# Mutating an antibody Fv against a FlgN family protein

The target is a FlgN family protein from Gammaproteobacteria, and the binder is an antibody Fv. All structures and binding effects here come from computation rather than measurement.

Target sequence: MSEKRARLLQLIEADIRLDRADYLYLRAALLELHDQLMARDSEAISRGNRRIEELVASVRERAERRTKVLQAFGLHIDRAGMQRLLEHFPGAGREALQRDWQQLGEQVEECRLLNERNGRLLAMHHEILGQLLGEQGGHGVYSPAY

Starting design: VH: QVQLQESGPGLVKPSETLSLTCTVSGFSIRSRDVHWVRQAPGKGLEWLGVIYGPGIAYYNTPFTSRLTISVDTSKNQFSLKLSSVTAADTAVYYCARTAQGAFTHWGQGTLVTVSS VL: EIVLTQSPDFQSVTPKEKVTITCRASQSNEDYLHWYQQKPDQSPKLLIKHASELQSGIPSRFSGSGSGTDFTLTINSLEAEDAATYYCQQNEILGTTFGQGTKLEIK

The two are predicted to dock like this:
Amino acid sequence: MSEKRARLLQLIEADIRLDRADYLYLRAALLELHDQLMARDSEAISRGNRRIEELVASVRERAERRTKVLQAFGLHIDRAGMQRLLEHFPGAGREALQRDWQQLGEQVEECRLLNERNGRLLAMHHEILGQLLGEQGGHGVYSPAY
Amino acid sequence: QVQLQESGPGLVKPSETLSLTCTVSGFSIRSRDVHWVRQAPGKGLEWLGVIYGPGIAYYNTPFTSRLTISVDTSKNQFSLKLSSVTAADTAVYYCARTAQGAFTHWGQGTLVTVSS
Amino acid sequence: EIVLTQSPDFQSVTPKEKVTITCRASQSNEDYLHWYQQKPDQSPKLLIKHASELQSGIPSRFSGSGSGTDFTLTINSLEAEDAATYYCQQNEILGTTFGQGTKLEIK
Repeated sequence: MSEKRARLLQLIEADIRLDRADYLYLRAALLELHDQLMARDSEAISRGNRRIEELVASVRERAERRTKVLQAFGLHIDRAGMQRLLEHFPGAGREALQRDWQQLGEQVEECRLLNERNGRLLAMHHEILGQLLGEQGGHGVYSPAY
Repeated sequence: QVQLQESGPGLVKPSETLSLTCTVSGFSIRSRDVHWVRQAPGKGLEWLGVIYGPGIAYYNTPFTSRLTISVDTSKNQFSLKLSSVTAADTAVYYCARTAQGAFTHWGQGTLVTVSS
Repeated sequence: EIVLTQSPDFQSVTPKEKVTITCRASQSNEDYLHWYQQKPDQSPKLLIKHASELQSGIPSRFSGSGSGTDFTLTINSLEAEDAATYYCQQNEILGTTFGQGTKLEIK
């Protein structure tokens, strides 16, 4: 395995761990935003929206990077391609990372549901998260929810 | 309020190690990459290297044997060490952060002169 | 590794004229190219990202275009304050590359 490919695999592993953390933060932000909407606290809603936008931007950048890594390995940009990518990791590390990837998919789905609950009041965030969590339009990026 | 600031000695003797620190605020250093870029007097921008995520560094090919980039997350600091310097390493050194591939934020730069 | 070649290296220009700077990448890349302005003794300043996205606070006389390997920065009515060095930049998955720079001076 080339040195460059090994660095790309290290990057993917780190990105999955960062995404898991960021989706936990996103879940918390979406729950807090719901409470702030119920309380009609305009300043808190504005801060909450900005926090959510920052988290979404971060996970989108890592999703775009993951797509480029799949391409660099000559893999299809789909579930099978990602499964093949993860097989490049050794033994016990591979199994742990496969579990992390599966759990990340569950976190993404939970955030999607929370966003939909808020979505009538948060059209812009609903649209952005819909693109990242459930739709594969012209972006060409791979999301764990697939 | 993303901010980056370079610091370190302005004068380094030939053959010694150039050592710089970039102190950052306003973003999570675990979630963003930080780059080092230099510019010799009257010359263009030269990319030195980057550190990604939790300590994965990658260096421009000419520097792979001399350059070390590291991070100290407890201090919100990135470090650059360039060994075996010569007069050709005299430059303004910048740290900078990207967003979506573009350098959106730069430090002020610090001039390092390599001279006897 | 991608090499970025700018043209021209240097241009002496008259105010209010249209100025065009080109950047050619040695290979096509998924990411579009970005443009920076640097005035003497200052840090570079992002003007345009992703080939054509003008950044907030940058005058509308600046525009960018191109795709694939050929990219252009245009200043549609040069102001004296636009005298500076301009750089293109493109990233790879690991790392990034700058063009050699284009210096604009006022006649």

Residues are numbered sequentially along each chain, not by an antibody numbering scheme.

The starting design sits against a helical surface. In CDR-H2, heavy-chain Y52, P54 and I56 rest on target L11, A14 and Q10, respectively. Target E61 forms a salt bridge with heavy-chain R32 and a backbone hydrogen bond with heavy-chain Q100. Light-chain D31 pairs with target K68, while light-chain I93 and L94 together cover target R7, L8, K68 and V69. Each mutant is built from the running best and compared with it, beginning with this design.

## 1. Heavy-chain Y52G

Applied to this binder, heavy-chain Y52G is predicted to be highly detrimental to binding. The CDR-H2 tyrosine lies against target L11, and with glycine the antibody cannot be placed reliably on the target. Losing the ring probably removes hydrophobic packing and loosens the loop. Tyrosine stays.

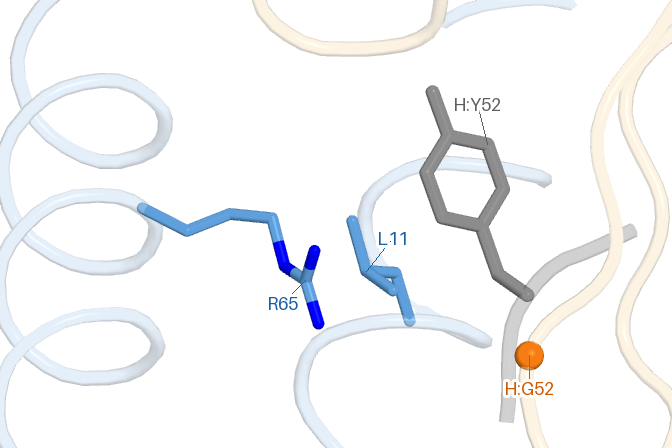
Heavy-chain Y52G is shown with the old side chain in gray, the new residue in orange, and target L11 and R65 in blue. In every panel, a dashed line is a polar contact in that particular model; some don't hold up in repeat predictions, and the text doesn't count them.

## 2. Light-chain E30D

Light-chain E30D modifies CDR-L1, and predicted affinity holds steady. Glutamate only grazes target Q71, and the shorter aspartate makes no consistent contact. There appears to be little to lose here, and the mutation is not kept.

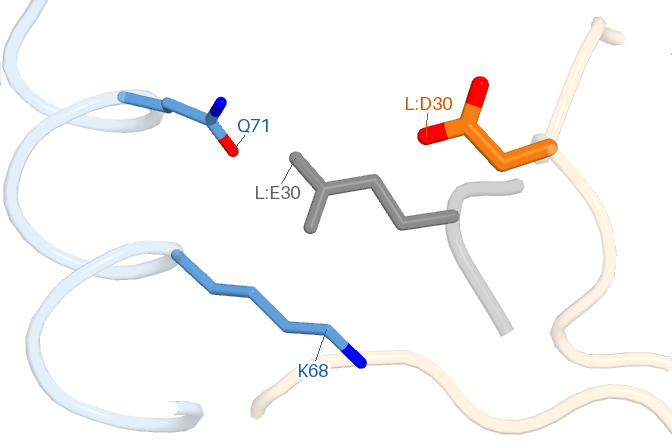
Light-chain E30D is shown with target K68 and Q71.

## 3. Light-chain D31E

The thing to know about light-chain D31E is that it leaves the modelled interaction about as strong as before. Either acid at this CDR-L1 position forms a salt bridge with target K68. The longer glutamate also lies against the lysine, but this brings no evident gain, so aspartate stays.

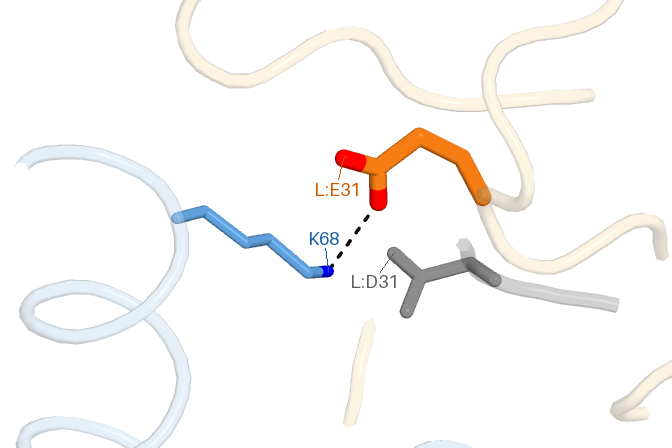
Light-chain D31E is shown with target K68.

## 4. Heavy-chain S31T

Following heavy-chain S31T, the target is expected to be bound about as well as by the running best. Serine and threonine both skim target L18 and R62 from CDR-H1, so the added methyl group seems to find nothing substantial to pack against. The starting design remains the running best.

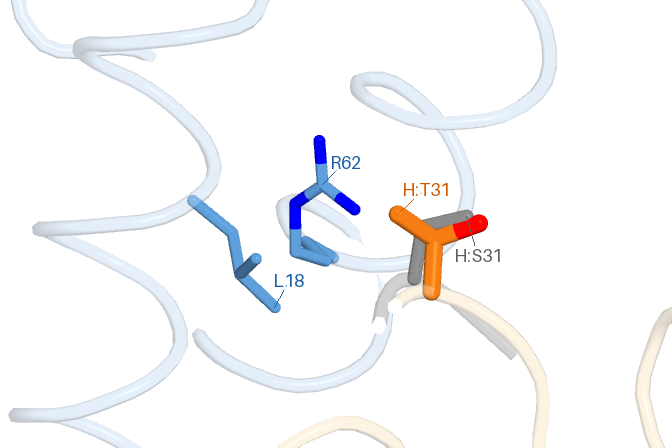
Heavy-chain S31T is shown with target L18 and R62.

## 5. Heavy-chain R32L

If heavy-chain R32L is engineered into this binder, it is predicted to be a far looser partner. The CDR-H1 arginine forms a salt bridge with target E61, which uncharged leucine cannot do. The mutant has no dependable binding orientation, however, so it is unclear whether the lost charge or something about leucine is responsible. Arginine stays.

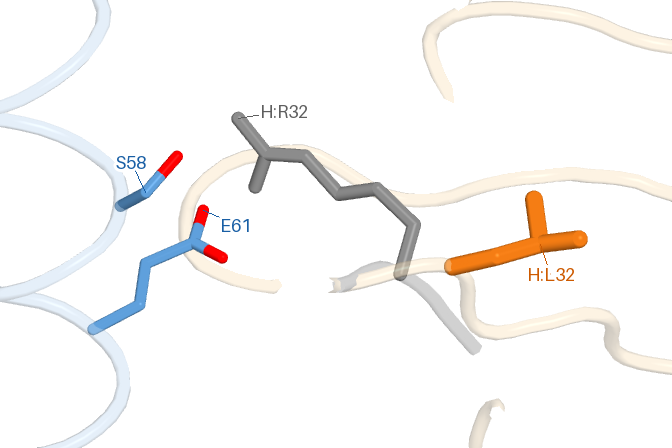
Heavy-chain R32L is shown with target S58 and E61.

## 6. Heavy-chain G101W

Following heavy-chain G101W, the complex is computed to be more stable. Glycine at this CDR-H3 position has no lasting contact with the target, whereas tryptophan lies against target E64 and R65 and hydrogen-bonds to E64.

Long charged side chains have hydrocarbon stems on which a ring can rest, and the indole NH can donate a hydrogen bond. That combination plausibly explains the gain. The mutation is carried forward into the running best.

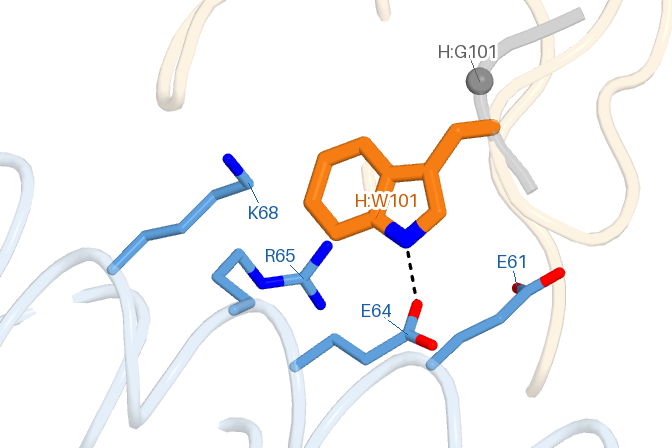
Heavy-chain G101W is shown with target E61, E64, R65 and K68.

## 7. Light-chain Y32I

Applied to the running best, light-chain Y32I is predicted to harm binding severely. The CDR-L1 tyrosine rests against target K68, and with isoleucine no convincing complex emerges. A side chain that branches close to the backbone may fit this spot poorly, though there are no reliable contacts to confirm it. The mutant is discarded.

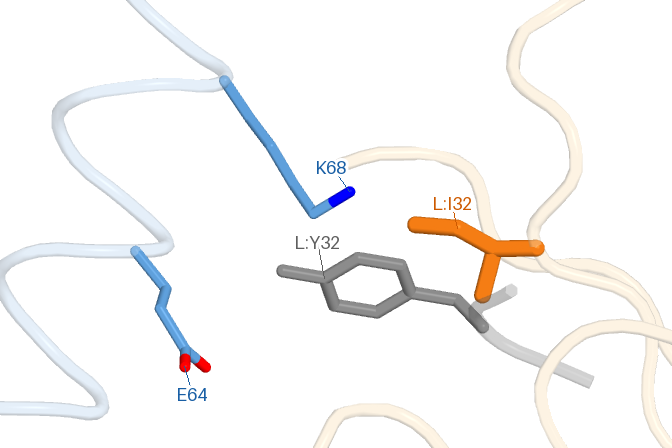
Light-chain Y32I is shown with target E64 and K68.

## 8. Heavy-chain R30T

With the binder modified through heavy-chain R30T, its computed affinity hardly moves. The CDR-H1 arginine hydrogen-bonds to target Y25, while threonine just brushes target L18. Heavy-chain Y52 also stops packing against target R65. These contacts appear dispensable, but nothing is gained, so arginine stays.

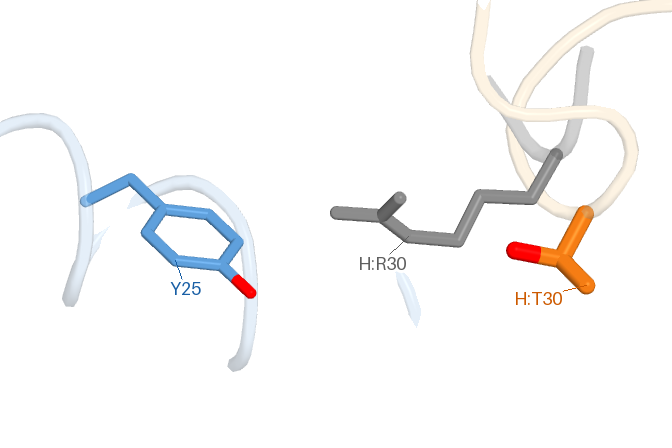
Heavy-chain R30T is shown with target Y25.

## 9. Light-chain Y32K

Light-chain Y32K leaves the predicted strength of the interaction essentially alone. Lysine gives up the tyrosine's packing against target K68 and finds no regular partner. Packing is also lost between heavy-chain Y52 and target R65, and between light-chain I93 and target V69. Meanwhile, heavy-chain D33 no longer sits near the like charge of target E61, which may compensate.

Since lysine is tolerated, loss of the ring alone cannot explain the isoleucine result, and shape or flexibility is a likelier cause. The running best keeps tyrosine.

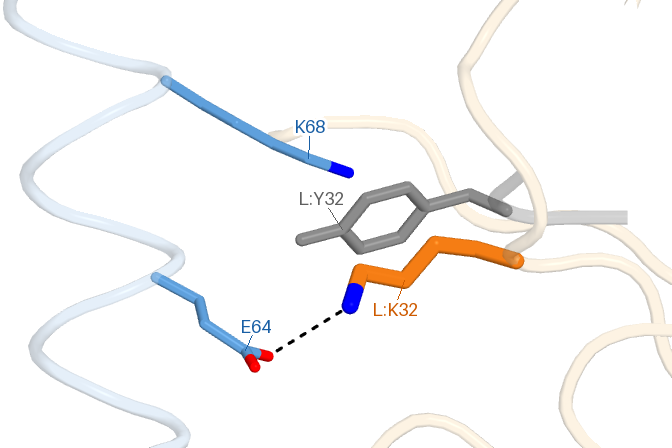
Light-chain Y32K is shown with target E64 and K68.

## 10. Heavy-chain I56S

Following heavy-chain I56S, the target is expected to be bound far more weakly than by the running best. The CDR-H2 isoleucine nestles against target Q10 and L11, while the serine mutant has no well-defined placement. Small, polar serine probably cannot supply the nonpolar surface this patch needs. Isoleucine stays.

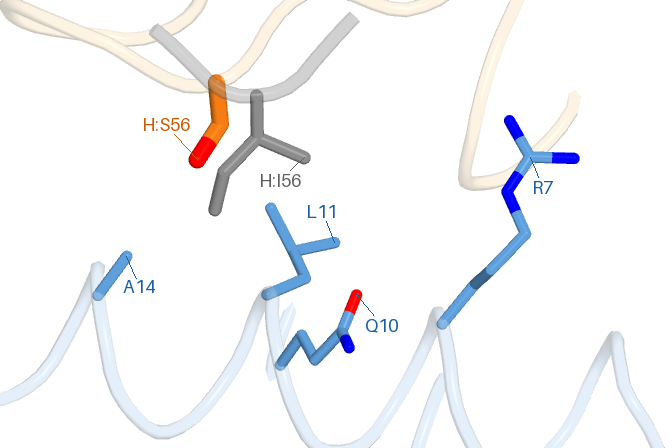
Heavy-chain I56S is shown with target R7, Q10, L11 and A14.

## 11. Heavy-chain R32I

If heavy-chain R32I is engineered in, the target is predicted to find the binder an about equally tight partner. The salt bridge with target E61 gives way to a glancing contact. Heavy-chain W101 loses its hydrogen bond to target E64, and light-chain I93 its packing against target V69.

In possible compensation, heavy-chain S31 gains a backbone hydrogen bond to target R65, heavy-chain I56 and Y58 meet target R7 and K4, respectively, and heavy-chain D33 is no longer close to target E61. The salt bridge thus seems replaceable here. Leucine at this position was tried without heavy-chain W101, so either side-chain shape or the background could explain the contrast. The mutation is not kept.

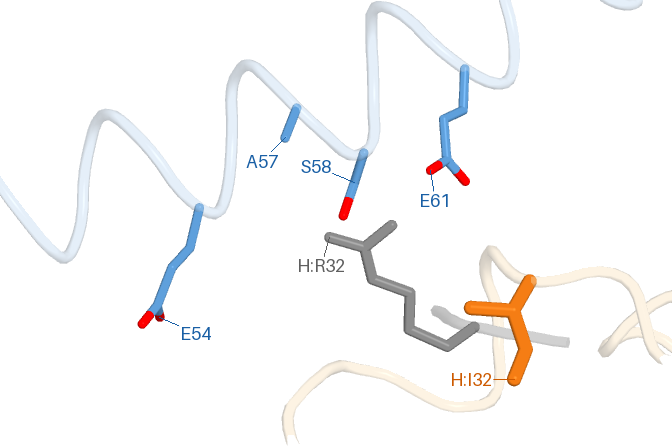
Heavy-chain R32I is shown with target E54, A57, S58 and E61.

## 12. Heavy-chain Y58S

Following heavy-chain Y58S, the modelled complex is much more stable. Local contacts do not explain this, since both residues make only marginal contact with target R7.

Elsewhere in CDR-H2, heavy-chain Y52 gains a hydrogen bond to target D15 and packing against target D15 and L18. Light-chain L94 loses its packing against target L8. The smaller residue may let CDR-H2 settle more closely onto the helix. This mutant, which retains heavy-chain G101W, becomes the running best.

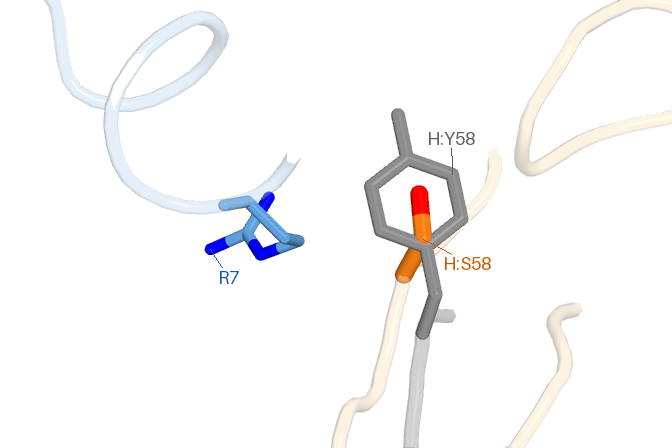
Heavy-chain Y58S is shown with target R7.

## 13. Heavy-chain P54S

Applied to this binder, heavy-chain P54S is predicted to be detrimental to binding. The CDR-H2 proline sits against target A14, whereas serine only skims target A14 and L18. Heavy-chain R32 loses its salt bridge with target E61, and heavy-chain S31 trades packing against target L18 for a backbone hydrogen bond to target S58.

Heavy-chain D33 leaves target E61 for a salt bridge with target R65, and light-chain L94 regains target L8, but these gains apparently fall short. Proline's rigid, nonpolar ring probably both shapes the loop and suits the small alanine. Proline stays.

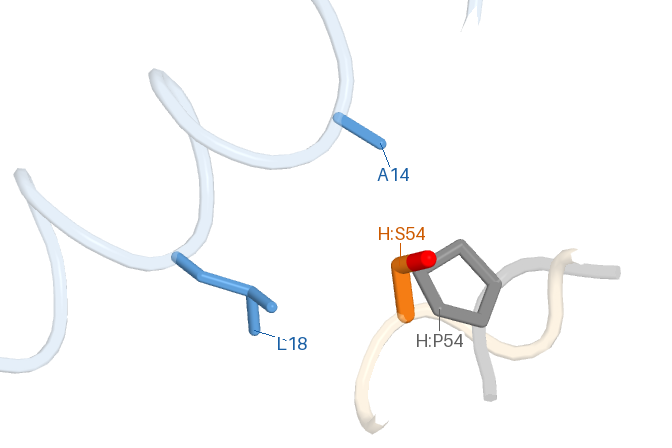
Heavy-chain P54S is shown with target A14 and L18.

## 14. Heavy-chain I56V

Heavy-chain I56V trims a carbon from the side chain, and predicted affinity falls. Isoleucine in the running best spans target R7, Q10 and L11, while valine keeps only Q10. Together with the serine result, this suggests that the position needs reach as well as hydrophobicity. The mutation is dropped.

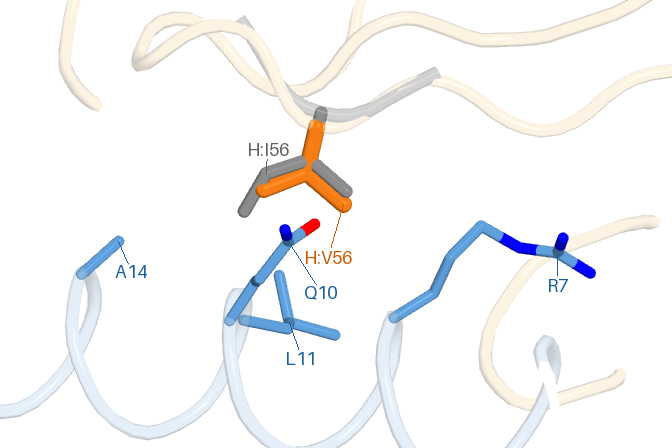
Heavy-chain I56V is shown with target R7, Q10, L11 and A14.

## The final design

The best design overall carries heavy-chain G101W and Y58S. It is predicted to bind far better than the starting design, with moderate confidence in its modelled interface.

Final design: VH: QVQLQESGPGLVKPSETLSLTCTVSGFSIRSRDVHWVRQAPGKGLEWLGVIYGPGIASYNTPFTSRLTISVDTSKNQFSLKLSSVTAADTAVYYCARTAQWAFTHWGQGTLVTVSS VL: EIVLTQSPDFQSVTPKEKVTITCRASQSNEDYLHWYQQKPDQSPKLLIKHASELQSGIPSRFSGSGSGTDFTLTINSLEAEDAATYYCQQNEILGTTFGQGTKLEIK

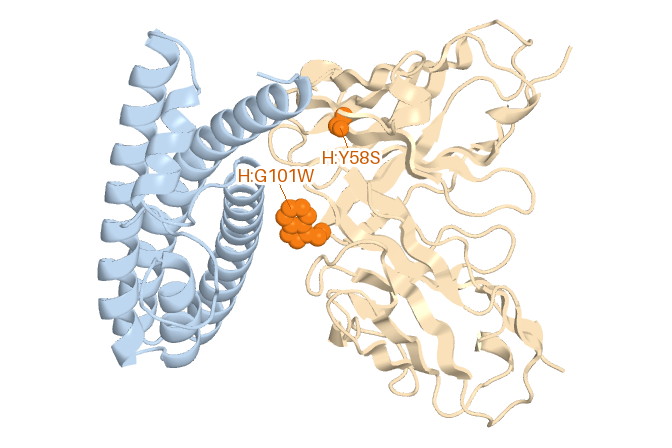
The whole final complex is shown with the target in pale blue, the binder in pale orange, and the side chains from heavy-chain Y58S and G101W as orange spheres.

## What this target wants from a binder

Along target R7 to L18, the predictions favor close packing by CDR-H2. That means an aromatic side chain able to hydrogen-bond at heavy-chain 52, proline at 54 and the full length of isoleucine at 56. Serine is preferred to tyrosine at heavy-chain 58, apparently through an indirect effect.

Along target E61 to K68, they favor tryptophan at heavy-chain 101, lying across the charged side chains and hydrogen-bonding to E64. Heavy-chain R32 and Q100 engage target E61. Nonpolar light-chain I93 and L94 add packing around target R7, L8, L11 and V69, though no mutant tests them.

The predictions argue against shrinking heavy-chain 52, 54 or 56. They also disfavor isoleucine at light-chain 32 and, at least in the starting design, leucine at heavy-chain 32, although each position tolerates another replacement. The swaps tried at positions 30 and 31 of either chain offer no predicted gain.